The target was a DUF5678 domain-containing protein, represented by a sequence that may cover only one domain, and the binder was an antibody Fv.

Target sequence: MGVMEPKEFWEDAKWGREHYAELQERYKDQWVAIVDKRVVSYGKNLKKVEEEAKKLTKKEHIYTTFVESGAAIY

Starting design: VH: QVQLVQSGAEVKKPGASVKVSCKAFGYTFTNYLMHWVRQAPGQGLEWVGWIYFKSGYTNYAQKFQGRVTMTRDTSISTAYMELSRLRSDDTAVYYCARAGTIYFHDRIWGQGTMVTVSS VL: DIQMTQSPSSVSASVGDRVTIACRASESIGSYLNWYQQRPGKAPQLLIYANNKLQSGVPSRFSGSGSGTDFTLTINSLQPEDFATYYCQQTQSIQPTFGGGTKLEIK

Predicted structure:
Amino acid sequence: MGVMEPKEFWEDAKWGREHYAELQERYKDQWVAIVDKRVVSYGKNLKKVEEEAKKLTKKEHIYTTFVESGAAIY
Amino acid sequence: QVQLVQSGAEVKKPGASVKVSCKAFGYTFTNYLMHWVRQAPGQGLEWVGWIYFKSGYTNYAQKFQGRVTMTRDTSISTAYMELSRLRSDDTAVYYCARAGTIYFHDRIWGQGTMVTVSS
Amino acid sequence: DIQMTQSPSSVSASVGDRVTIACRASESIGSYLNWYQQRPGKAPQLLIYANNKLQSGVPSRFSGSGSGTDFTLTINSLQPEDFATYYCQQTQSIQPTFGGGTKLEIK
Repeated sequence: MGVMEPKEFWEDAKWGREHYAELQERYKDQWVAIVDKRVVSYGKNLKKVEEEAKKLTKKEHIYTTFVESGAAIY
Repeated sequence: QVQLVQSGAEVKKPGASVKVSCKAFGYTFTNYLMHWVRQAPGQGLEWVGWIYFKSGYTNYAQKFQGRVTMTRDTSISTAYMELSRLRSDDTAVYYCARAGTIYFHDRIWGQGTMVTVSS
Repeated sequence: DIQMTQSPSSVSASVGDRVTIACRASESIGSYLNWYQQRPGKAPQLLIYANNKLQSGVPSRFSGSGSGTDFTLTINSLQPEDFATYYCQQTQSIQPTFGGGTKLEIK
């Protein structure tokens, strides 16, 4: 397992930040795997999400994040 | 449920190095940032850097470039911060804090490690 | 490098008061602002993330508002446990930075 390049990490995190409202609508309280600016796998079990994403994309390192349901106060 | 426990207080002389540890209890996944934040006596919070626990990738505040090294050992769920060439104004409480990879918000904090640098 | 300026540096208030604390960024940070509470002798604790999202377990008397460069933390009915120091933090950049803090003291 190699070390993820800094640029790839920030690009994946940045895409997730920019689309987080959409992620919360579809995947709240779940893990998502993000590859090439799209969700390729999701679910409640992180290991299963990573394994499926690796299988689908053939990539060794998969960016994953938990989609929180957080609430705003007005 | 998740807890971060840091190593004990250190007293150092100027020019020495210090290595603080931060062990995570109550979880097994690695997709998070470990932030290091320090606080001098009576002062505010200062971000030192972070390490992405899964990959070991680091990012340091400019002020600490060349003096700080952050590492981790995934087999024991422990992160480390080493600060070299210590001087008196490095005297502070050093915190580890775990953050998610989207908003970088520090949800879980260690208890802090006091590092005193005195001649 | 994004500088965060908090005001006031300290404020005295009574239980039941409404208190506001300001935080200003040196450039636009969108909504990537977090608020932390630090009680004396304790580690900081997250109150609010992403400007106005309340962290789980935080009482609803805390709220965040603002956008761009100007942000406010509001405590609507001050309780004894709220006497602490409050910090803002920007996370727009990959290198987060904190504000200088606001100490809230009992009058």

The site combined a helical stretch bearing Pro6, Phe9, Trp10 and Arg17 with a surface that included Trp31, Glu50 and Tyr63 to Thr65. The starting design engaged it mainly through the heavy-chain complementarity-determining regions (CDRs). Binder residues carry the prefix H: or L: for the heavy or light chain, and target residues carry none. Numbering is sequential along each chain and follows no antibody scheme.

Each candidate was made from, and compared with, the best design so far, termed the reference. All structures and interface effects were predicted by computation, and none was measured.

## Candidate 1

H:N31S/L:Y32S ranked lower than the starting design. H:Asn31 had rested against Trp31 and hydrogen-bonded to the Thr64 backbone, while L:Tyr32 had lain against Arg17. The mutant could not be placed reliably on the target. Serine may have been too short to reach one or both sets of partners.

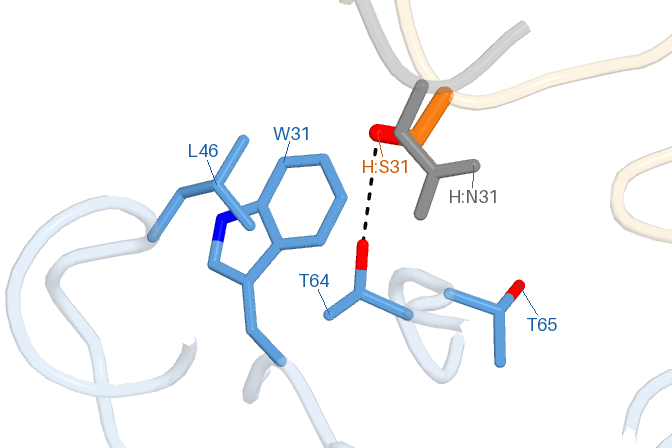
H:N31S near Trp31 and Thr64, with the old side chain in gray, the new one in orange and target residues in blue. Dashes in these pictures mark polar contacts in a single prediction; the text counts only contacts that most of the models share.

## Candidate 2

The combination H:Y52T/H:Y57L/H:I102L/H:H105K scored below the reference. H:Tyr52 had contacted Phe9, H:Tyr57 had met Pro6, and H:Ile102 had sat among Gly16, Arg17, Tyr20 and Thr65. H:His105 had no stable partner. No dependable complex emerged, and the loss could not be assigned to any one mutation.

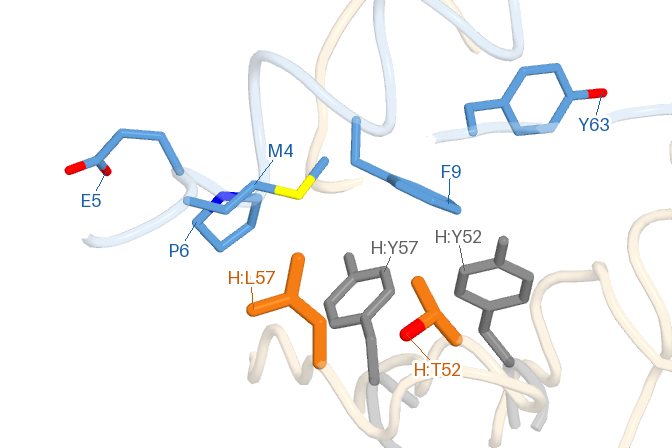
H:Y52T and H:Y57L beside Pro6, Phe9 and Tyr63.

## Candidate 3

L:I94D was predicted to be harmless, but offered no gain and was not kept. Aspartate gave up the contact that this CDR-L3 isoleucine had made with Trp10. Elsewhere, H:Asn31 reached Leu46 but lost its bond to Thr64, and the H:Thr101 backbone lost its bond to Tyr63. A hydrophobic side chain at L:94 appeared dispensable.

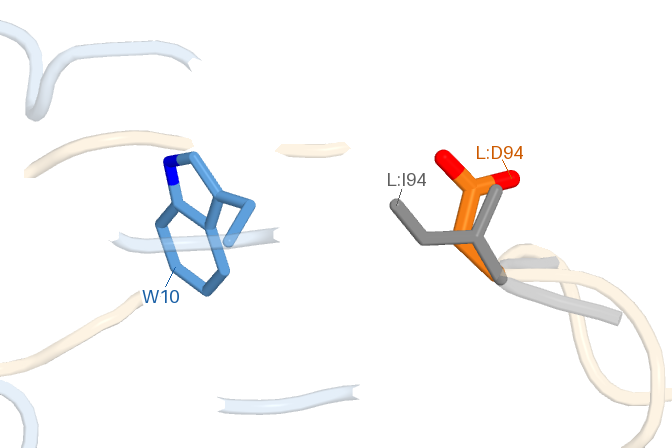
L:I94D next to Trp10.

## Candidate 4

H:T101L, in CDR-H3, was predicted to be harmful. Threonine had packed against Phe9 and Tyr63 while hydrogen-bonding to Tyr63 and Thr65. Leucine is larger and lacks a hydroxyl, so crowding or lost hydrogen bonds were plausible causes, although its placement was too uncertain to tell.

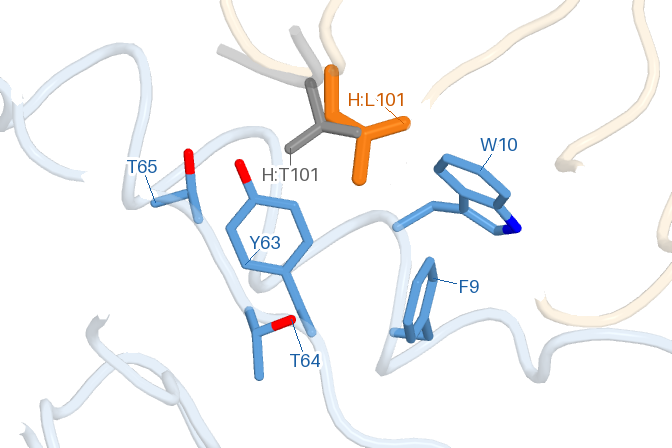
H:T101L among Phe9, Tyr63 and Thr65.

## Candidate 5

With H:Y103K, the design ranked lower. The tyrosine had leaned on Tyr20, and the lysine variant had no well-defined binding mode. Loss of ring packing may have mattered, as may the added positive charge on a loop that approached Arg17.

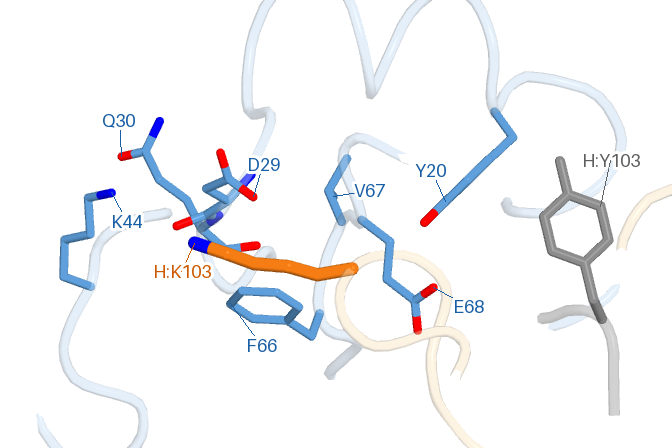
H:Y103K overlaid on the reference pose, near Tyr20, Phe66 and Glu68.

## Candidate 6

H:L33Y/H:I102E/L:L54V/L:S93L scored far below the reference. H:Leu33 had contacted Phe9, L:Leu54 had met Ile73, and L:Ser93 had grazed Trp10. Placing a carboxylate in the packed position of H:Ile102 could have been costly, but the prediction gave no trustworthy geometry, and the other mutations may have contributed.

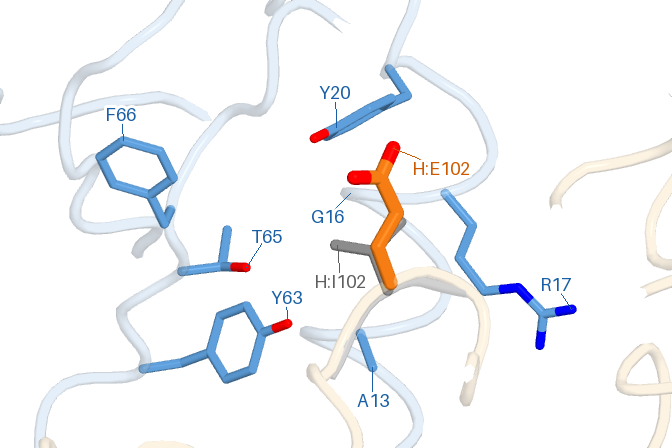
H:I102E superimposed on the reference pose, with Arg17, Tyr20 and Thr65.

## Candidate 7

H:I102W/L:Y49K ranked about level with the reference and was not retained. Of the isoleucine's partners, tryptophan kept only Arg17, while framework position L:49 made no lasting contact in either form. The binder shifted, bringing H:Leu33 and H:Trp50 onto Trp10 in place of H:Phe104 and losing hydrogen bonds to Tyr63 and Thr64. These gains and losses may have cancelled.

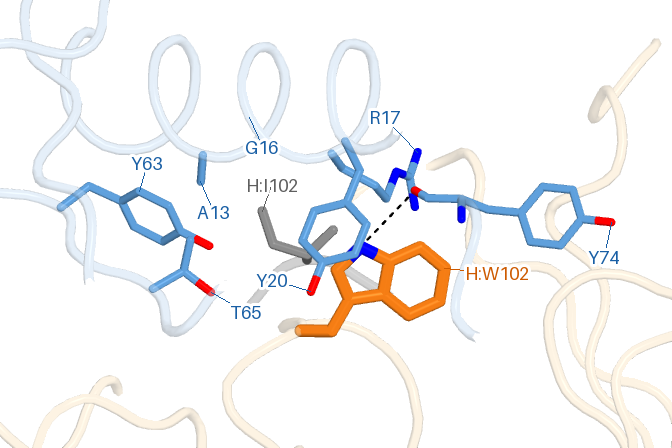
H:I102W with Arg17, Tyr20 and Tyr63.

## Candidate 8

A weaker binder was expected from H:K54L/L:T91Y. H:Lys54 had formed a salt bridge with Glu50, and the L:Thr91 backbone had hydrogen-bonded to Arg17. Leucine cannot form that ion pair, but without a credible model of the complex the cause remained open.

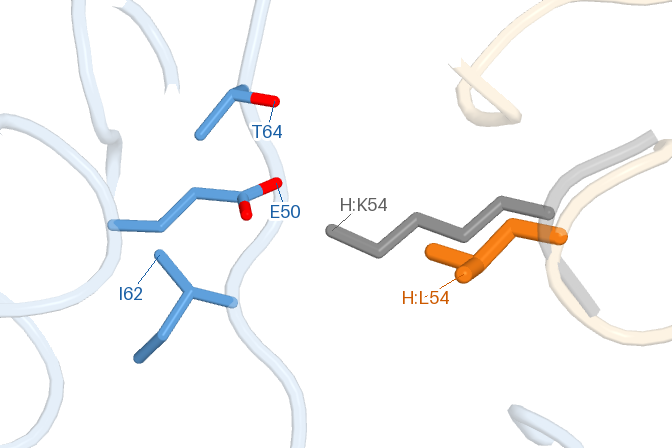
H:K54L laid onto the reference pose, near Glu50, Ile62 and Thr64.

## Candidate 9

The single mutation H:Y52V ranked far lower. It removed the CDR-H2 ring that had lain against Phe9, and no convincing arrangement of the complex was found. The short, branched valine probably could not cover the same aromatic surface.

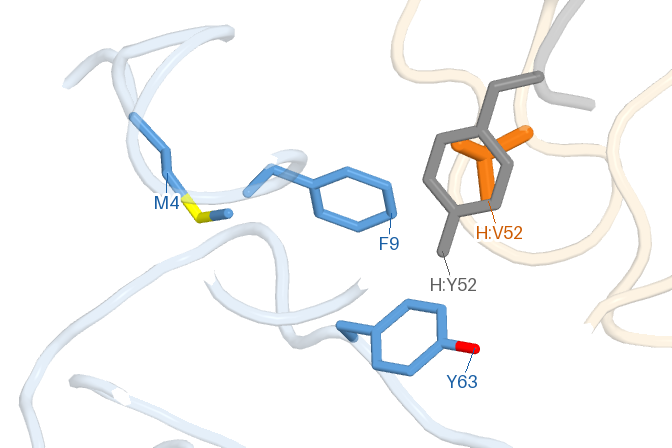
H:Y52V beside Met4, Phe9 and Tyr63.

## Candidate 10

H:Y52M was predicted to be very harmful, and it too left the binder's position unsettled. Methionine is longer and more flexible than valine, yet did not stand in for the tyrosine beside Phe9. Hydrophobicity alone thus seemed insufficient, pointing to a need for the flat ring, its hydroxyl or both.

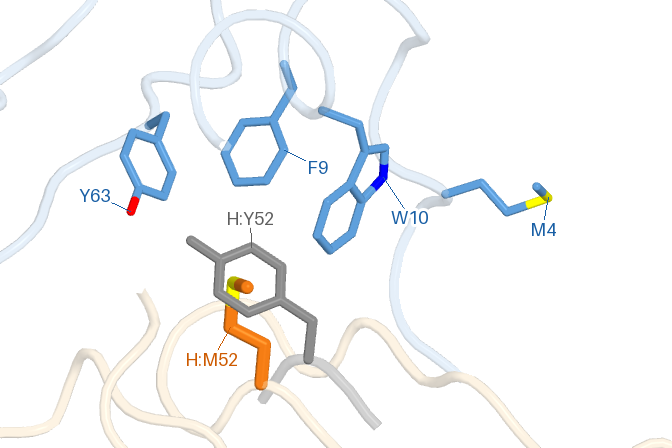
H:Y52M near Phe9, Trp10 and Tyr63.

## Candidate 11

H:I102E/H:Y103D/L:Y49L/L:Q92Y was expected to be a much weaker binder. Both heavy-chain residues had packed against Tyr20, whereas L:Gln92 had only brushed Trp10 and Arg17, and L:Tyr49 had no regular partner. The new contacts could not be established. Adjacent acids may have been poor substitutes for that packing, since carboxylates are costly to remove from water, though their effect was not isolated.

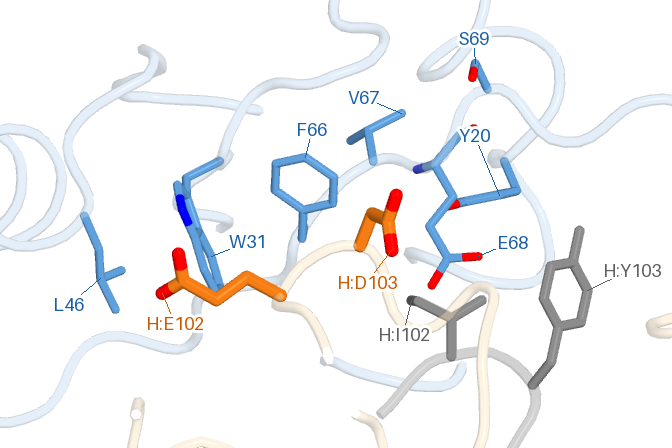
H:I102E and H:Y103D overlaid on the reference pose, with Tyr20, Trp31 and Glu68.

## Candidate 12

H:K54Y/H:R107D/L:Y32W/L:I94S scored above the starting design and became the reference. H:Tyr54 exchanged the Glu50 salt bridge for packing against Leu46 and Glu50, and H:Asp107 lost the arginine's salt bridge to Glu68. L:Trp32 and L:Ser94 kept contact with Arg17 and Trp10, respectively.

New hydrogen bonds joined H:Tyr52 to the Thr64 backbone, H:Tyr57 to the Glu5 backbone, and the L:Gln92 backbone to Trp10, although H:Phe29 left Trp31 and H:Thr101 lost a bond to Tyr63. No single mutation could be credited, but neither salt bridge appeared essential.

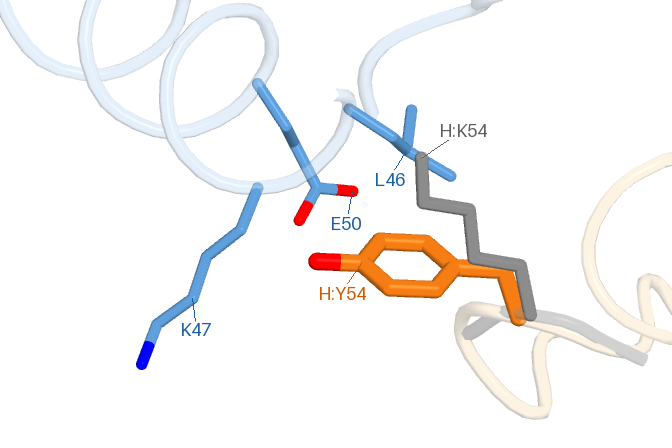
H:K54Y near Leu46, Lys47 and Glu50, with the earlier binder laid onto the new pose.

## Candidate 13

H:S55G/H:I102Y ranked far lower than the new reference. H:Ser55 had only skimmed Glu50, while H:Ile102 had fitted against Arg17, Tyr20 and Thr65. The mutant's orientation was unreliable. Glycine may have loosened CDR-H2, or tyrosine may have fitted poorly, although the earlier tolerance of tryptophan argued against size alone.

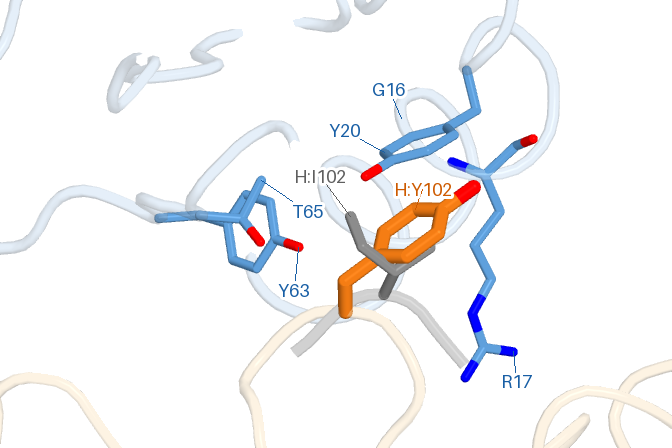
H:I102Y among Arg17, Tyr20 and Thr65.

## Candidate 14

Much weaker binding was predicted for H:I102L/L:S94W. Leucine altered the branching of the side chain facing Arg17, Tyr20 and Thr65, and tryptophan added considerable bulk where L:Ser94 had met Trp10. Either could have spoiled the fit, and there was no secure structure to distinguish them.

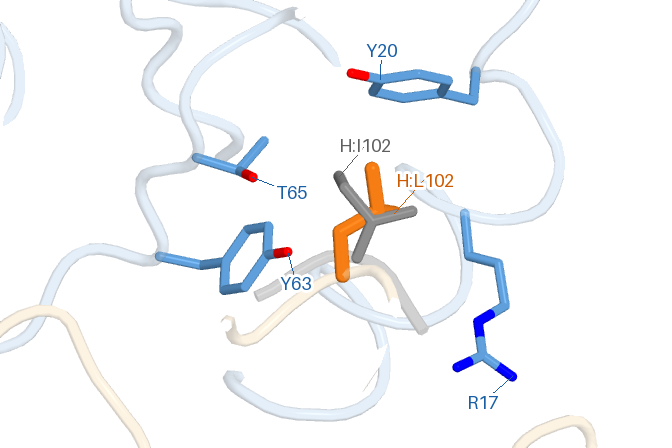
H:I102L beside Arg17, Tyr20, Tyr63 and Thr65.

## Candidate 15

H:Y54A/H:T58V scored about the same as the reference, which stayed in place. Alanine reduced the packing at Leu46 and Glu50 to glancing contacts with Glu50 and Thr64. H:Val58 settled against Gly2, which threonine had scarcely reached, and L:Gln92 lost its bond to Trp10. Either the ring at H:54 contributed little, or the valine compensated for it.

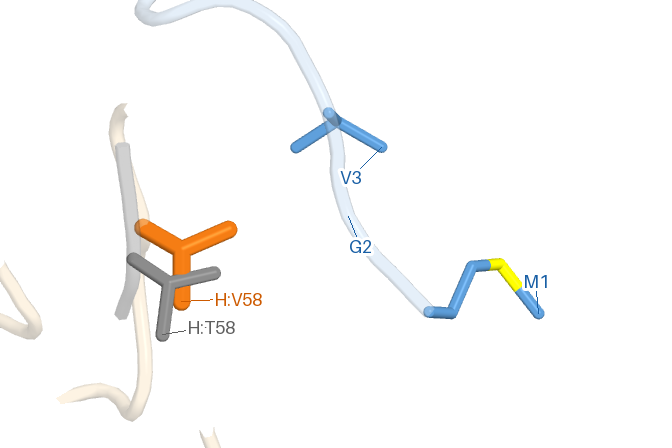
H:T58V next to Met1, Gly2 and Val3.

## Candidate 16

H:Y57L was predicted to be helpful and was carried forward. Tyrosine had spread across Val3 to Pro6, Phe9 and His61, hydrogen-bonding to the Met4 and Glu5 backbones. Leucine retained just the packing against Glu5, Pro6, Phe9 and His61.

H:Ser55 now contacted and hydrogen-bonded to His61, and H:Leu33 reached Trp10, while CDR-H3 contacts with Thr65 and the L:Thr91 bond to Arg17 disappeared. The smaller aliphatic side chain may have let CDR-H2 seat better, outweighing bonds to a possibly mobile terminus.

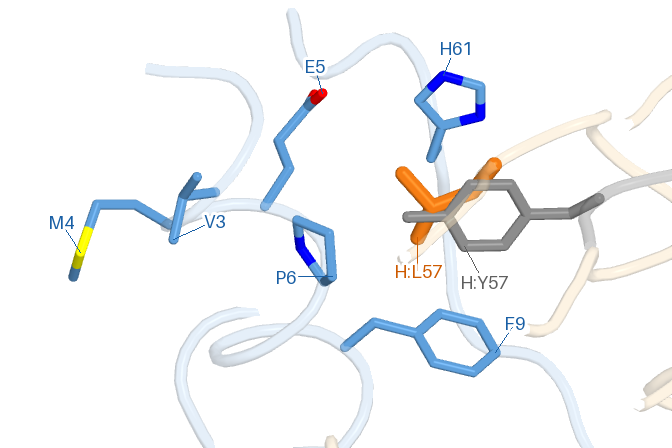
H:Y57L with Glu5, Pro6, Phe9 and His61.

## Candidate 17

H:Y103Q/L:T91Y ranked higher and became the reference. H:Tyr103 had by then been lying against Arg17, whereas glutamine lay against Tyr63. L:Tyr91 preserved the threonine's backbone hydrogen bond to Trp10. H:Ile102 moved its packing from Arg17 to Trp10 and Ala13, and H:Phe29 regained Trp31, while H:Thr101 left Tyr63 and H:Phe104 left Trp10.

The gain may have reflected a more hydrophobic setting for H:Ile102, though neither mutation was tested alone. L:T91Y had also appeared in the lower-ranking candidate 8, so its value could not be judged apart from its context.

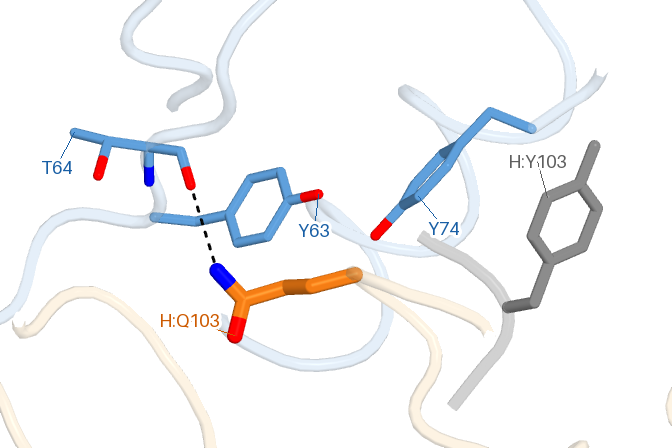
H:Y103Q near Tyr63, Thr64 and Tyr74, with the earlier binder laid onto the new pose.

## Candidate 18

H:T101N/L:S94D scored below the reference and was discarded. H:Thr101 no longer had a consistent partner, and asparagine merely grazed Tyr63. L:Asp94 kept the serine's contact with Trp10 and added Lys7, and the L:Gln92 backbone regained its bond to Trp10. H:Ile102 lost Ala13, which may have mattered, but the contacts did not clearly explain the decline.

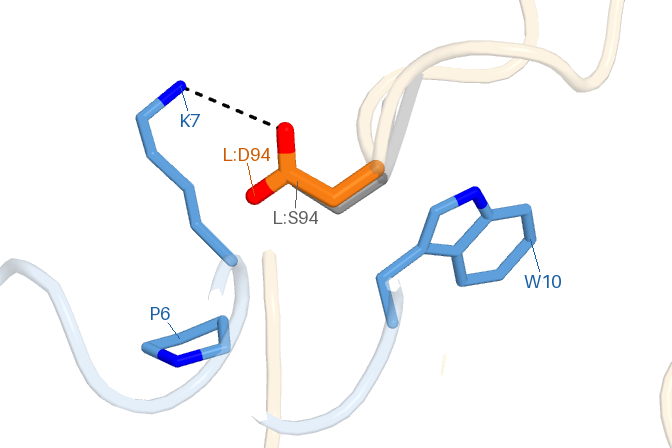
L:S94D beside Pro6, Lys7 and Trp10.

## The resulting design

Candidate 17 was the best design overall and ranked far higher than the start. It carried H:K54Y/H:Y57L/H:Y103Q/H:R107D/L:Y32W/L:T91Y/L:I94S, and its interface was predicted with confidence.

Final design: VH: QVQLVQSGAEVKKPGASVKVSCKAFGYTFTNYLMHWVRQAPGQGLEWVGWIYFYSGLTNYAQKFQGRVTMTRDTSISTAYMELSRLRSDDTAVYYCARAGTIQFHDDIWGQGTMVTVSS VL: DIQMTQSPSSVSASVGDRVTIACRASESIGSWLNWYQQRPGKAPQLLIYANNKLQSGVPSRFSGSGSGTDFTLTINSLQPEDFATYYCQQYQSSQPTFGGGTKLEIK

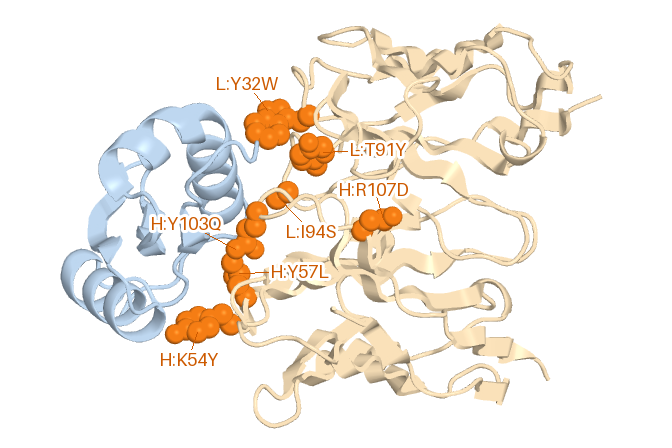
The whole final complex, with the target in pale blue, the binder in pale orange and side chains that differ from the start as orange spheres.

The predictions favored hydrophobic cover for the target's helical face: tyrosine at H:52 against Phe9, leucine at H:57 against Pro6, Phe9 and His61, and H:Leu33, H:Trp50 and H:Ile102 around Trp10. L:Trp32 extended this cover over Lys14, Arg17 and Glu18, while the CDR-L3 backbone hydrogen-bonded to Trp10 and Lys14, with a small serine sufficing at L:94. On the adjoining surface, the favored design used neutral polar groups. H:Asn31 and H:Tyr52 bonded to Thr64, H:Ser55 to His61 and H:Tyr54 to Glu50, and H:Gln103 rested against Tyr63. The original salt bridges were not required.

The predictions argued most clearly against replacing H:Tyr52 with valine or methionine and, in the starting background, against leucine at H:101 or lysine at H:103. Evidence from combined mutations, and therefore less certain, also disfavored acids at H:102 and H:103 and the joint shortening of H:31 and L:32 to serine. No candidate that replaced H:Ile102 ranked higher, so isoleucine remained the favored side chain there.